Design review of a nanobody against a bacterial DUF2442 domain-containing protein

The starting design is a 125-residue nanobody (VHH) that meets its target, a bacterial DUF2442 domain-containing protein, mainly through CDR2 and CDR3. The structures and changes in binding described here are all predictions, not measurements. Residues are numbered sequentially along each chain, not by an antibody scheme.

Target sequence: MKWDVINVKSIAPLALQVQFADGTVGKVIFESSHLTGVFEALKNPVTFNQFHIDNVAVAWPGDIDLAPDAMYAQIKSHGEWVLR

Starting design: QVQLQESGGGLVQAGGSLRLSCAASGRTSSIRYMGWFRKAPGKEREFVAAINWRGGFTYYADSVKGRFAFSRDNAKNTVYLQMNSLKPEDTAVYYCVALENGYLTPIKEEHYDYWGQGTQVTVSS

Predicted starting complex, target first:
């Protein structure tokens, strides 16, 4: 799918740069307000830095991930996805 | 809460077709994805398909791409899984699922909040 994530890297604390299968590149930025519920574990920088690609999505240990279709839509519209 | 009701399962010969339906009721405005998982005897439960409720983007497992088509009827809060070119390996209990957290991928069963009771699909050779 065009929204398959093929590359991810850290660009700052709580911030990633992603590349999609169609060549689109954008930023994913977590605000502290988003680090609740299933995302609460990402408050720990050690855990956050374990980001990887799993089944074409950005993921972390503990079944934490980000939906690539939602990410793609935000990045196409705004250049970035800010998770508040 | 959300309740999910599957229908449309049954027995079909290999190469045949079935259409599964799943009707959602209750607090359905909270749903961000709806999907299907299946469980075959002796196998782990596996992802089949999911649809983003707002954007209409559809995910398919590789094993069903090109054979299954997922669709929705927003007016009825119902999704459909059209299953074509059925194979014996498609035999399983099919579960309708719904996910409220739109940030999470819809391909992992651990993310889903609501599960239907399941409907049996049997594909004879």
């Amino acid at each position: 799918m065009k929204w398959d994530v093929i590359n991810v890297k850290s660009i700052a604390p709580l911030a990633l740069q992603v590349q999609f299968a169609d060549g689109t590149v954008g930023k994913v930025i977590f605000e502290s307000s988003h680090l609740t519920g299933v995302f609460e574990a990402l408050k720990n920088p050690v855990t956050f830095n374990q980001f990887h690609i799993d089944n074409v999505a950005v993921a972390w240990p503990g079944d934490i991930d980000l939906a690539p279709d939602a990410m793609y839509a935000q990045i196409k519209s705004h250049g970035e996805w800010v998770l508040r | 809460q959300v309740q999910l009701q599957e229908s449309g399962g049954g027995l079909v010969q290999a190469g045949g077709s079935l259409r599964l339906s799943c009707a959602a009721s209750g607090r359905t405005s909270s749903i961000r994805y709806m999907g299907w998982f299946r469980k075959a005897p002796g196998k782990e439960r596996e992802f089949v398909a999911a649809i983003n409720w707002r954007g209409g983007f559809t995910y398919y497992a590789d094993s069903v791409k090109g054979r299954f088509a997922f669709s929705r009827d927003n007016a009825k809060n119902t999704v459909y899984l059209q299953m074509n070119s059925l194979k014996p390996e498609d035999t399983a209990v099919y579960y309708c699922v719904a996910l409220e957290n739109g940030y999470l991928t819809p391909i992992k069963e651990e993310h889903y909040d609501y599960w239907g009771q399941g409907t049996q699909v049997t594909v004879s050779s």

Binder Tyr33 (CDR1), Asn52 and Tyr59 (CDR2) hydrogen bond to target Asp69, while binder Phe57 (CDR2) rests against target Trp3 and Asp69. In CDR3, Tyr103 lies among target His34, Phe39, Trp81 and Leu83 and makes a backbone hydrogen bond with target Ala67. Binder Leu104 covers target Val38 and Phe39. Further along the loop, Thr105, Lys108, Glu110 and His111 face an acidic stretch formed by target Asp54, Asp63 and Asp65. Each variant is made from the best design so far, called the parent, and compared with it.

With Asn101Trp/Lys108Arg, the binder is predicted to bind the target much less tightly. In the parent, Asn101 grazes target Val38 and Phe39, and Lys108 forms salt bridges with target Asp54 and Asp65. The variant has no reliable placement, so its contacts are unknown. Arginine keeps the charge but is larger, and tryptophan adds considerable bulk, so either could crowd the interface.

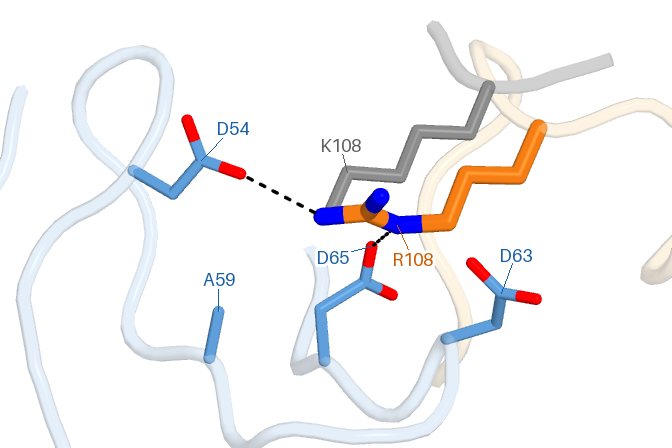
Lys108Arg near target Asp54, Asp63 and Asp65, with the old side chain gray, the new one orange and target residues blue. Throughout, dashed lines are the polar contacts of just the one model drawn; the description keeps to bonds found in a majority of the models.

Flag on Tyr59Trp/Ile107Phe: a predicted affinity gain. Trp59 gives up the tyrosine's hydrogen bonds to target Asp69 and its contact with Pro68, and lies against target Trp3 and Asp69. In CDR3, Phe107 meets target Val56, whereas isoleucine met Asn55. Binder Lys108 also gains contact with target Asp63, and Phe57 loses contact with Asp69. Larger rings against nonpolar side chains plausibly outweigh the lost hydrogen bonds, though neither change can be credited alone. This variant becomes the parent.

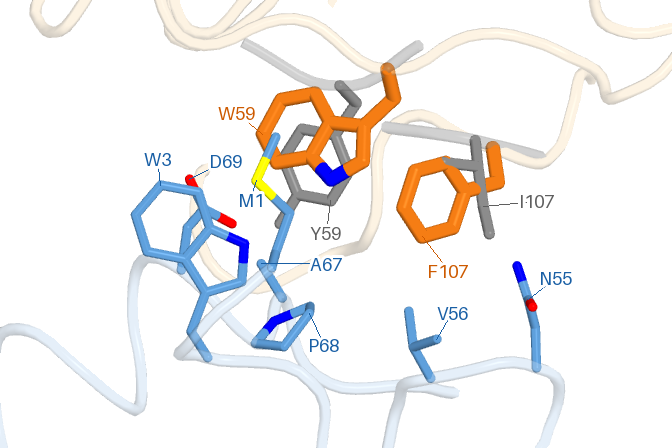
Tyr59Trp and Ile107Phe with target Trp3, Asn55, Val56, Pro68 and Asp69.

For Tyr33Asn/Phe57Trp, the predicted binding outlook is strongly negative, and the complex cannot be modelled with confidence. Asparagine is probably too short to reproduce the hydrogen bond from Tyr33 to target Asp69. A tryptophan at 57 may also be hard to fit against target Trp3, which binder Trp59 already touches.

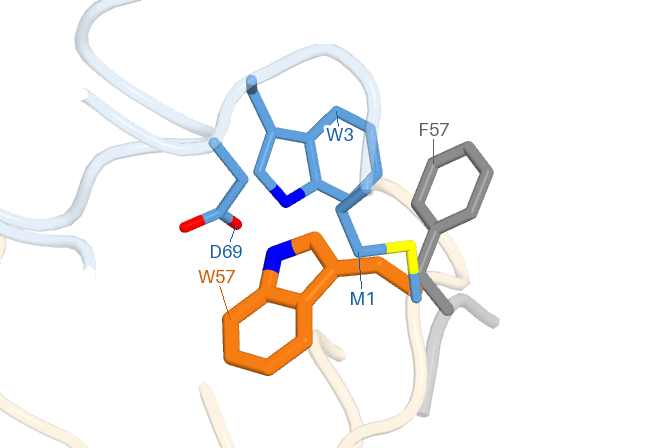
Phe57Trp near target Met1, Trp3 and Asp69, with the variant laid onto the parent's pose.

Predicted affinity after Gly102Asn/Thr105Asn is sharply reduced, with no dependable binding geometry. Gly102 sits in light contact with target Ala67 and Ala70, where there may be little room for a side chain. Thr105 hydrogen bonds to target Asp65 through both backbone and side chain, an arrangement that asparagine, though polar, may not match.

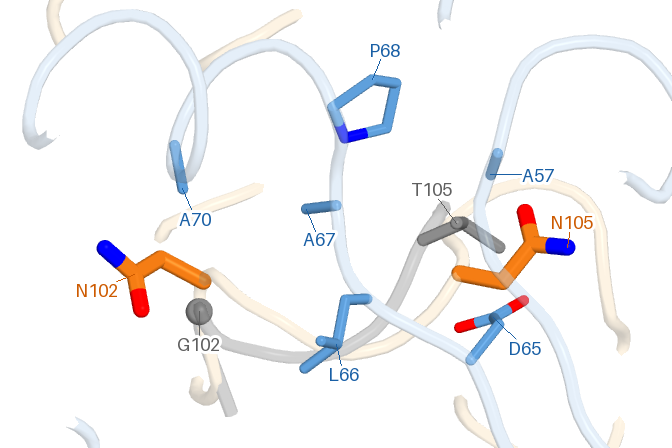
Gly102Asn and Thr105Asn near target Asp65, Ala67 and Ala70, overlaid on the parent's pose.

With Asn52Asp/Thr105Pro, the modelled binder appears to bind far less tightly, and its position is unresolved. Both changes remove hydrogen bond donors that face carboxylates. Aspartate puts a negative charge where Asn52 bonded to target Asp69, and proline has neither the backbone NH nor the hydroxyl that Thr105 offers target Asp65.

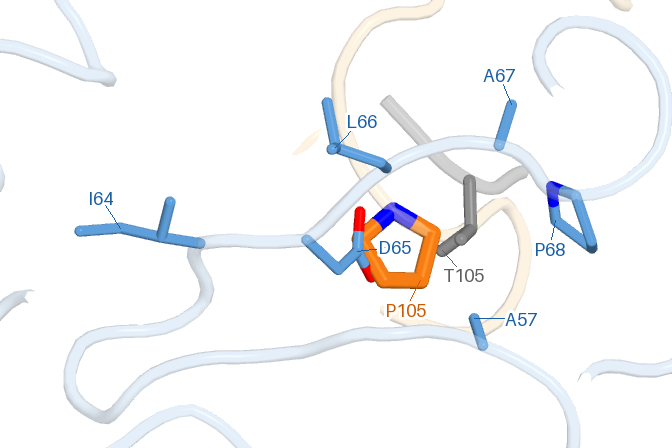
Thr105Pro beside target Asp65, Leu66 and Ala67, overlaid on the parent's pose.

Flag on Phe57Met/Tyr103Gln: a predicted affinity loss. Met57 still touches target Trp3. Gln103 keeps the backbone bond to target Ala67 and the contacts with Phe39, Trp81 and Leu83, and now hydrogen bonds to His34. Since the partners hardly change, the cost may lie in replacing broad, rigid rings with slimmer, flexible chains.

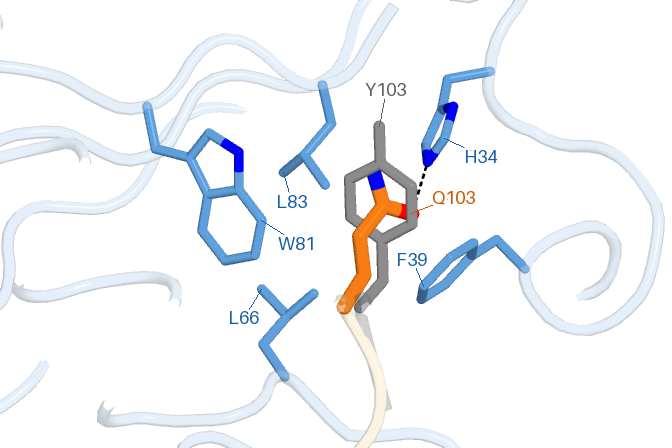
Tyr103Gln among target His34, Phe39, Trp81 and Leu83.

The computed binding outlook for Tyr103Phe/Lys108Glu is strongly negative, and no trustworthy pose emerges. Phenylalanine retains the ring at 103 and loses only the hydroxyl. Glutamate reverses the charge of a lysine that pairs with target Asp54 and lies against Asp63. Repulsion is the likelier explanation, but the pair does not show that losing the hydroxyl is harmless.

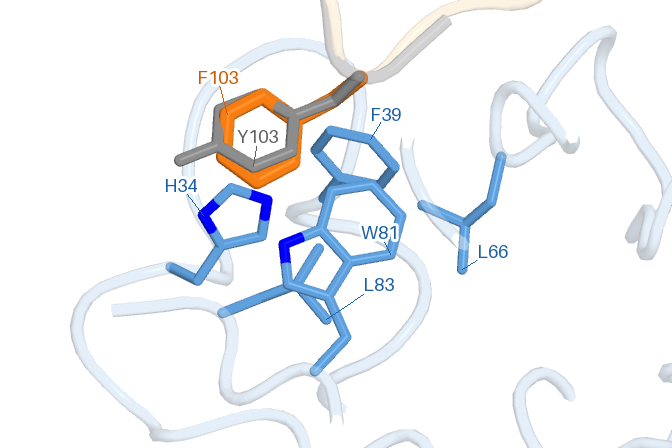
Tyr103Phe among target His34, Phe39, Trp81 and Leu83, overlaid on the parent's pose.

Expected affinity after Phe107Arg/His111Arg is reduced. Arg111 keeps the histidine's hydrogen bond to the backbone of target Asp63 and adds salt bridges with Asp63 and Asp65. However, Arg107 leaves target Val56 and only brushes Asn55, and binder Lys108 loses its salt bridge with Asp54. CDR2 contacts also rearrange, with Trp59 trading target Trp3 for Pro68. The new charge pairs apparently do not repay what is lost.

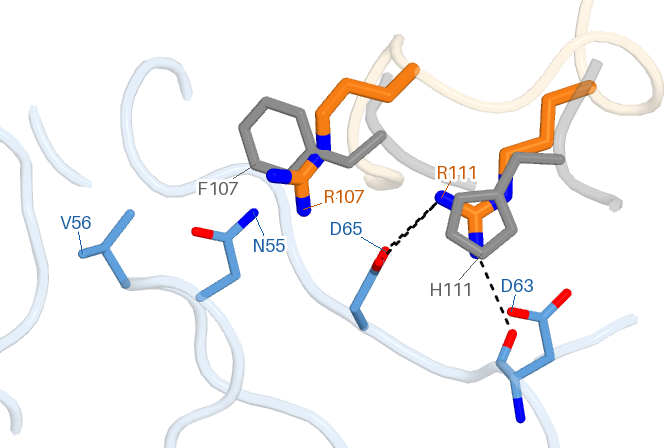
Phe107Arg and His111Arg with target Asn55, Val56, Asp63 and Asp65.

With Thr105Asp/Tyr112Phe, the binder is predicted to bind much more weakly and finds no convincing position. Tyr112, in CDR3, has no steady contact with the target, although it could help shape the loop. The more direct suspect is Asp105, which sets a carboxylate against target Asp65 where threonine supplied a donor.

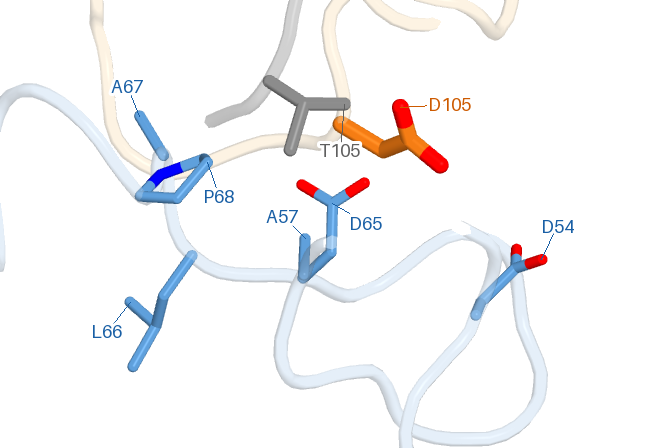
Thr105Asp near target Asp54, Ala57 and Asp65, overlaid on the parent's pose.

Flag on Tyr33Phe/Leu104Tyr: a large predicted affinity loss, with the docking left uncertain. Phenylalanine lacks the hydroxyl that links Tyr33 to target Asp69. At 104, tyrosine may be too long for the place leucine occupies against target Val38 and Phe39.

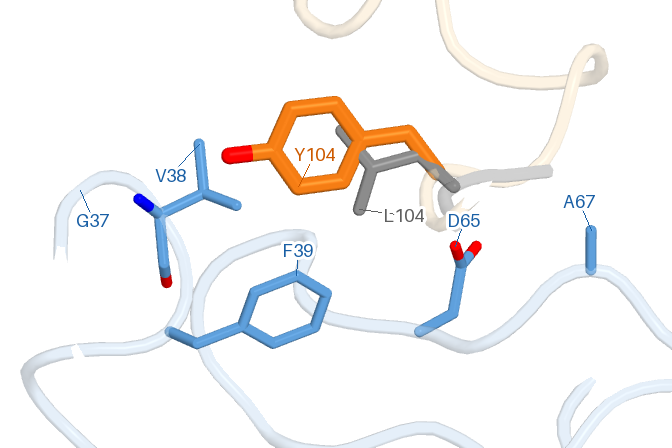
Leu104Tyr near target Val38, Phe39 and Ala67, overlaid on the parent's pose.

For Trp59Tyr/Gly102Pro, the modelled binding outlook is negative. The restored Tyr59 regains a hydrogen bond to target Asp69 but loses the tryptophan's contact with Trp3, and binder Tyr33 no longer nestles against Asp69. Pro102 skims target Ala70 and Trp81, where glycine skimmed Ala67 and Ala70. This fits a preference for tryptophan at 59, although proline's constraint on the CDR3 backbone could equally be responsible.

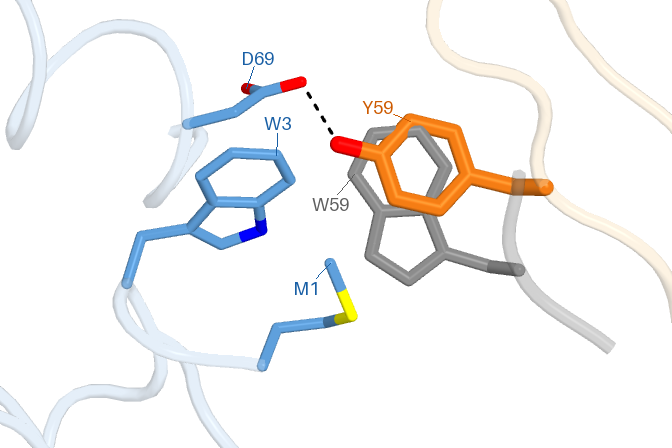
Trp59Tyr with target Met1, Trp3 and Asp69.

Computed affinity after Thr105His/Phe107Val is greatly reduced. His105 keeps a backbone hydrogen bond with target Asp65 and touches Asp65 and Pro68, but the side-chain hydrogen bond is gone. Val107 has no steady contact in place of the ring against target Val56, and binder Lys108 loses contact with Asp63. This part of CDR3 seems to give up both a polar and a nonpolar hold.

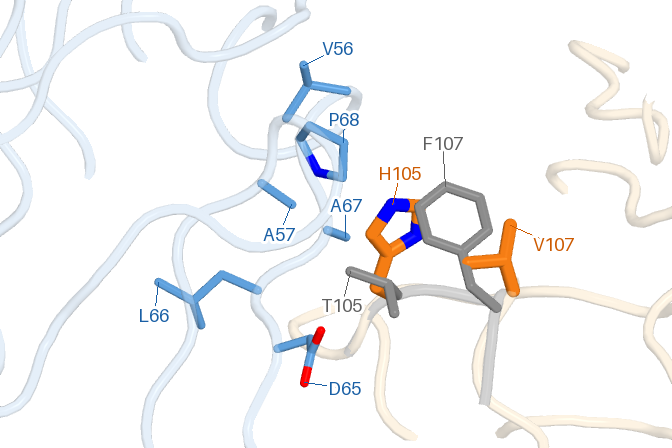
Thr105His and Phe107Val with target Val56, Asp65 and Pro68.

With Tyr103His/Thr105Ser, predicted binding is far weaker, and the binder cannot be placed reliably. Histidine offers a smaller, more polar ring to the largely hydrophobic site around target Phe39, Trp81 and Leu83. Serine keeps a hydroxyl for target Asp65 but lacks the methyl group that may help threonine orient it.

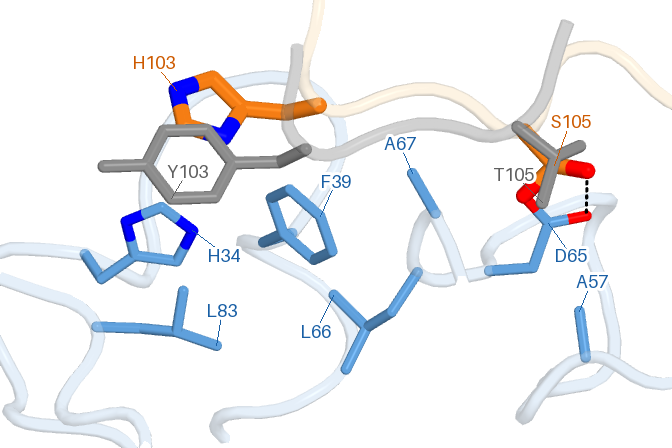
Tyr103His and Thr105Ser with target His34, Phe39, Asp65 and Leu83.

Flag on Phe57Ile/Leu104His: a large expected affinity loss, with no credible model of the complex. Isoleucine removes the ring that meets target Trp3, and histidine brings polar atoms to where leucine covered target Val38 and Phe39. Either could spoil a nonpolar contact.

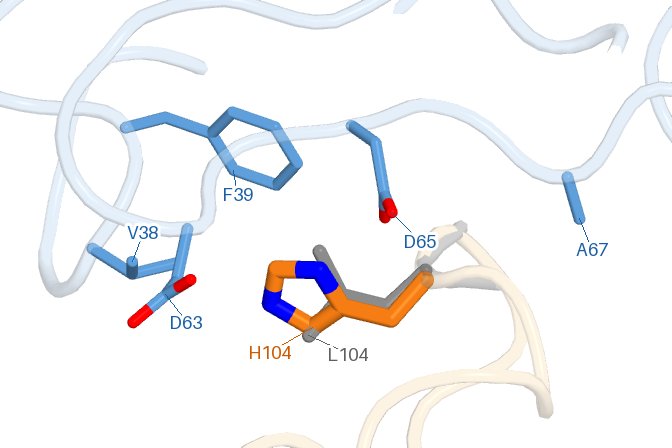
Leu104His near target Val38, Phe39 and Asp65.

The predicted binding outlook for Leu104Ile/Glu110Met is positive. Ile104 stays against target Phe39, though it loses leucine's contact with Val38. Glu110 pressed a negative charge against target Asp63, whereas the neutral Met110 only grazes it. Since no new contact appears, relief of that repulsion is the most plausible reason, but the two changes are not tested separately. This variant becomes the parent.

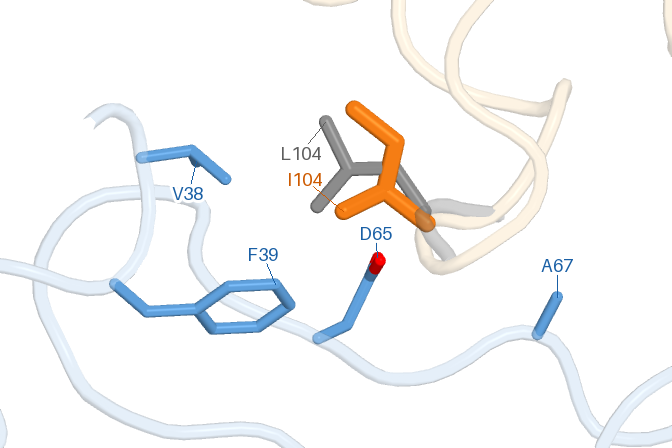
Leu104Ile with target Val38, Phe39, Asp65 and Ala67.

Predicted affinity after Tyr33Ile/Phe107Tyr is sharply reduced, and the binder shifts on the target. Ile33 makes no steady contact where tyrosine bonded to target Asp69. Tyr107 lightly touches target Pro68, whereas phenylalanine lightly touched Val56. Binder Asn52 loses its bond to Asp69, and Phe57 and Trp59 both leave target Trp3. New contacts, including a hydrogen bond from Trp59 to Asp69 and binder Asn101 against target Phe39, do not compensate. The shift suggests that Tyr33 helps set the binder's position, though the change at 107 may contribute.

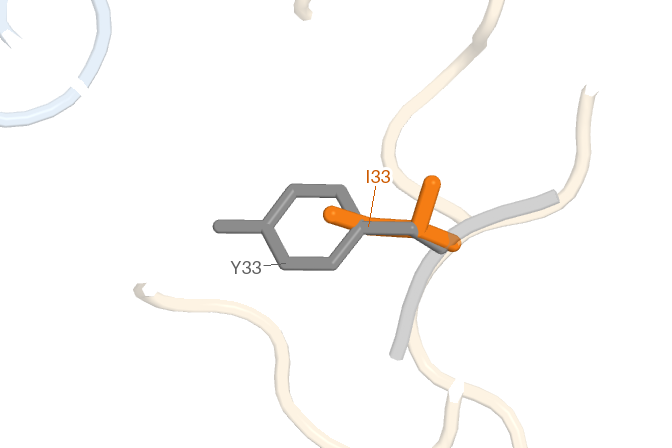
Tyr33Ile, with the parent laid onto the variant's pose and no target residue close enough to be drawn.

The best design overall carries Tyr59Trp/Leu104Ile/Ile107Phe/Glu110Met. It is predicted to bind more tightly than the starting design, and its interface is modelled with confidence.

Final design: QVQLQESGGGLVQAGGSLRLSCAASGRTSSIRYMGWFRKAPGKEREFVAAINWRGGFTWYADSVKGRFAFSRDNAKNTVYLQMNSLKPEDTAVYYCVALENGYITPFKEMHYDYWGQGTQVTVSS

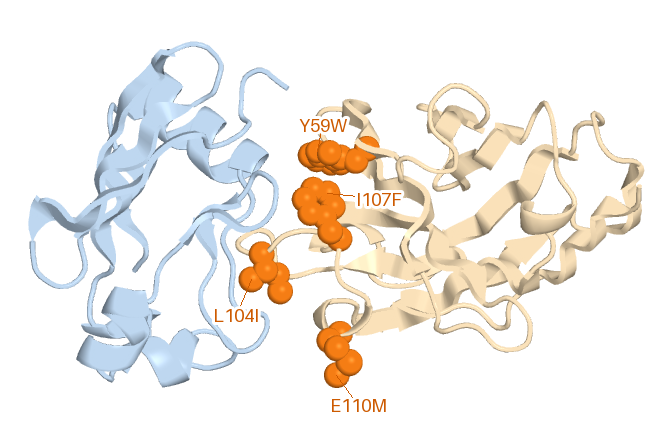
The whole final complex, with the target pale blue, the binder pale orange and the side chains that differ from the start as orange spheres.

Because every variant pairs two changes, the preferences at single positions are inferences. The predictions favor hydrogen bond donors at binder Tyr33 and Asn52 for target Asp69, and aromatic rings at Phe57 and Trp59 for target Trp3. In CDR3, they favor tyrosine at 103 for the site formed by target His34, Phe39, Trp81 and Leu83, preceded by glycine and followed by an aliphatic residue against Phe39. Threonine at 105 suits target Asp65, and every variant replacing it is predicted to bind much worse. Phenylalanine is favored at 107, although its contact with target Val56 is slight in the final design.

Along the target's acidic stretch, the predictions favor lysine at 108, a neutral residue at 110 and histidine at 111. They argue against placing carboxylates next to the target's aspartates, removing the Tyr33 hydroxyl, adding bulk at 101, 102 or 104, and giving up nonpolar contacts in exchange for extra arginines.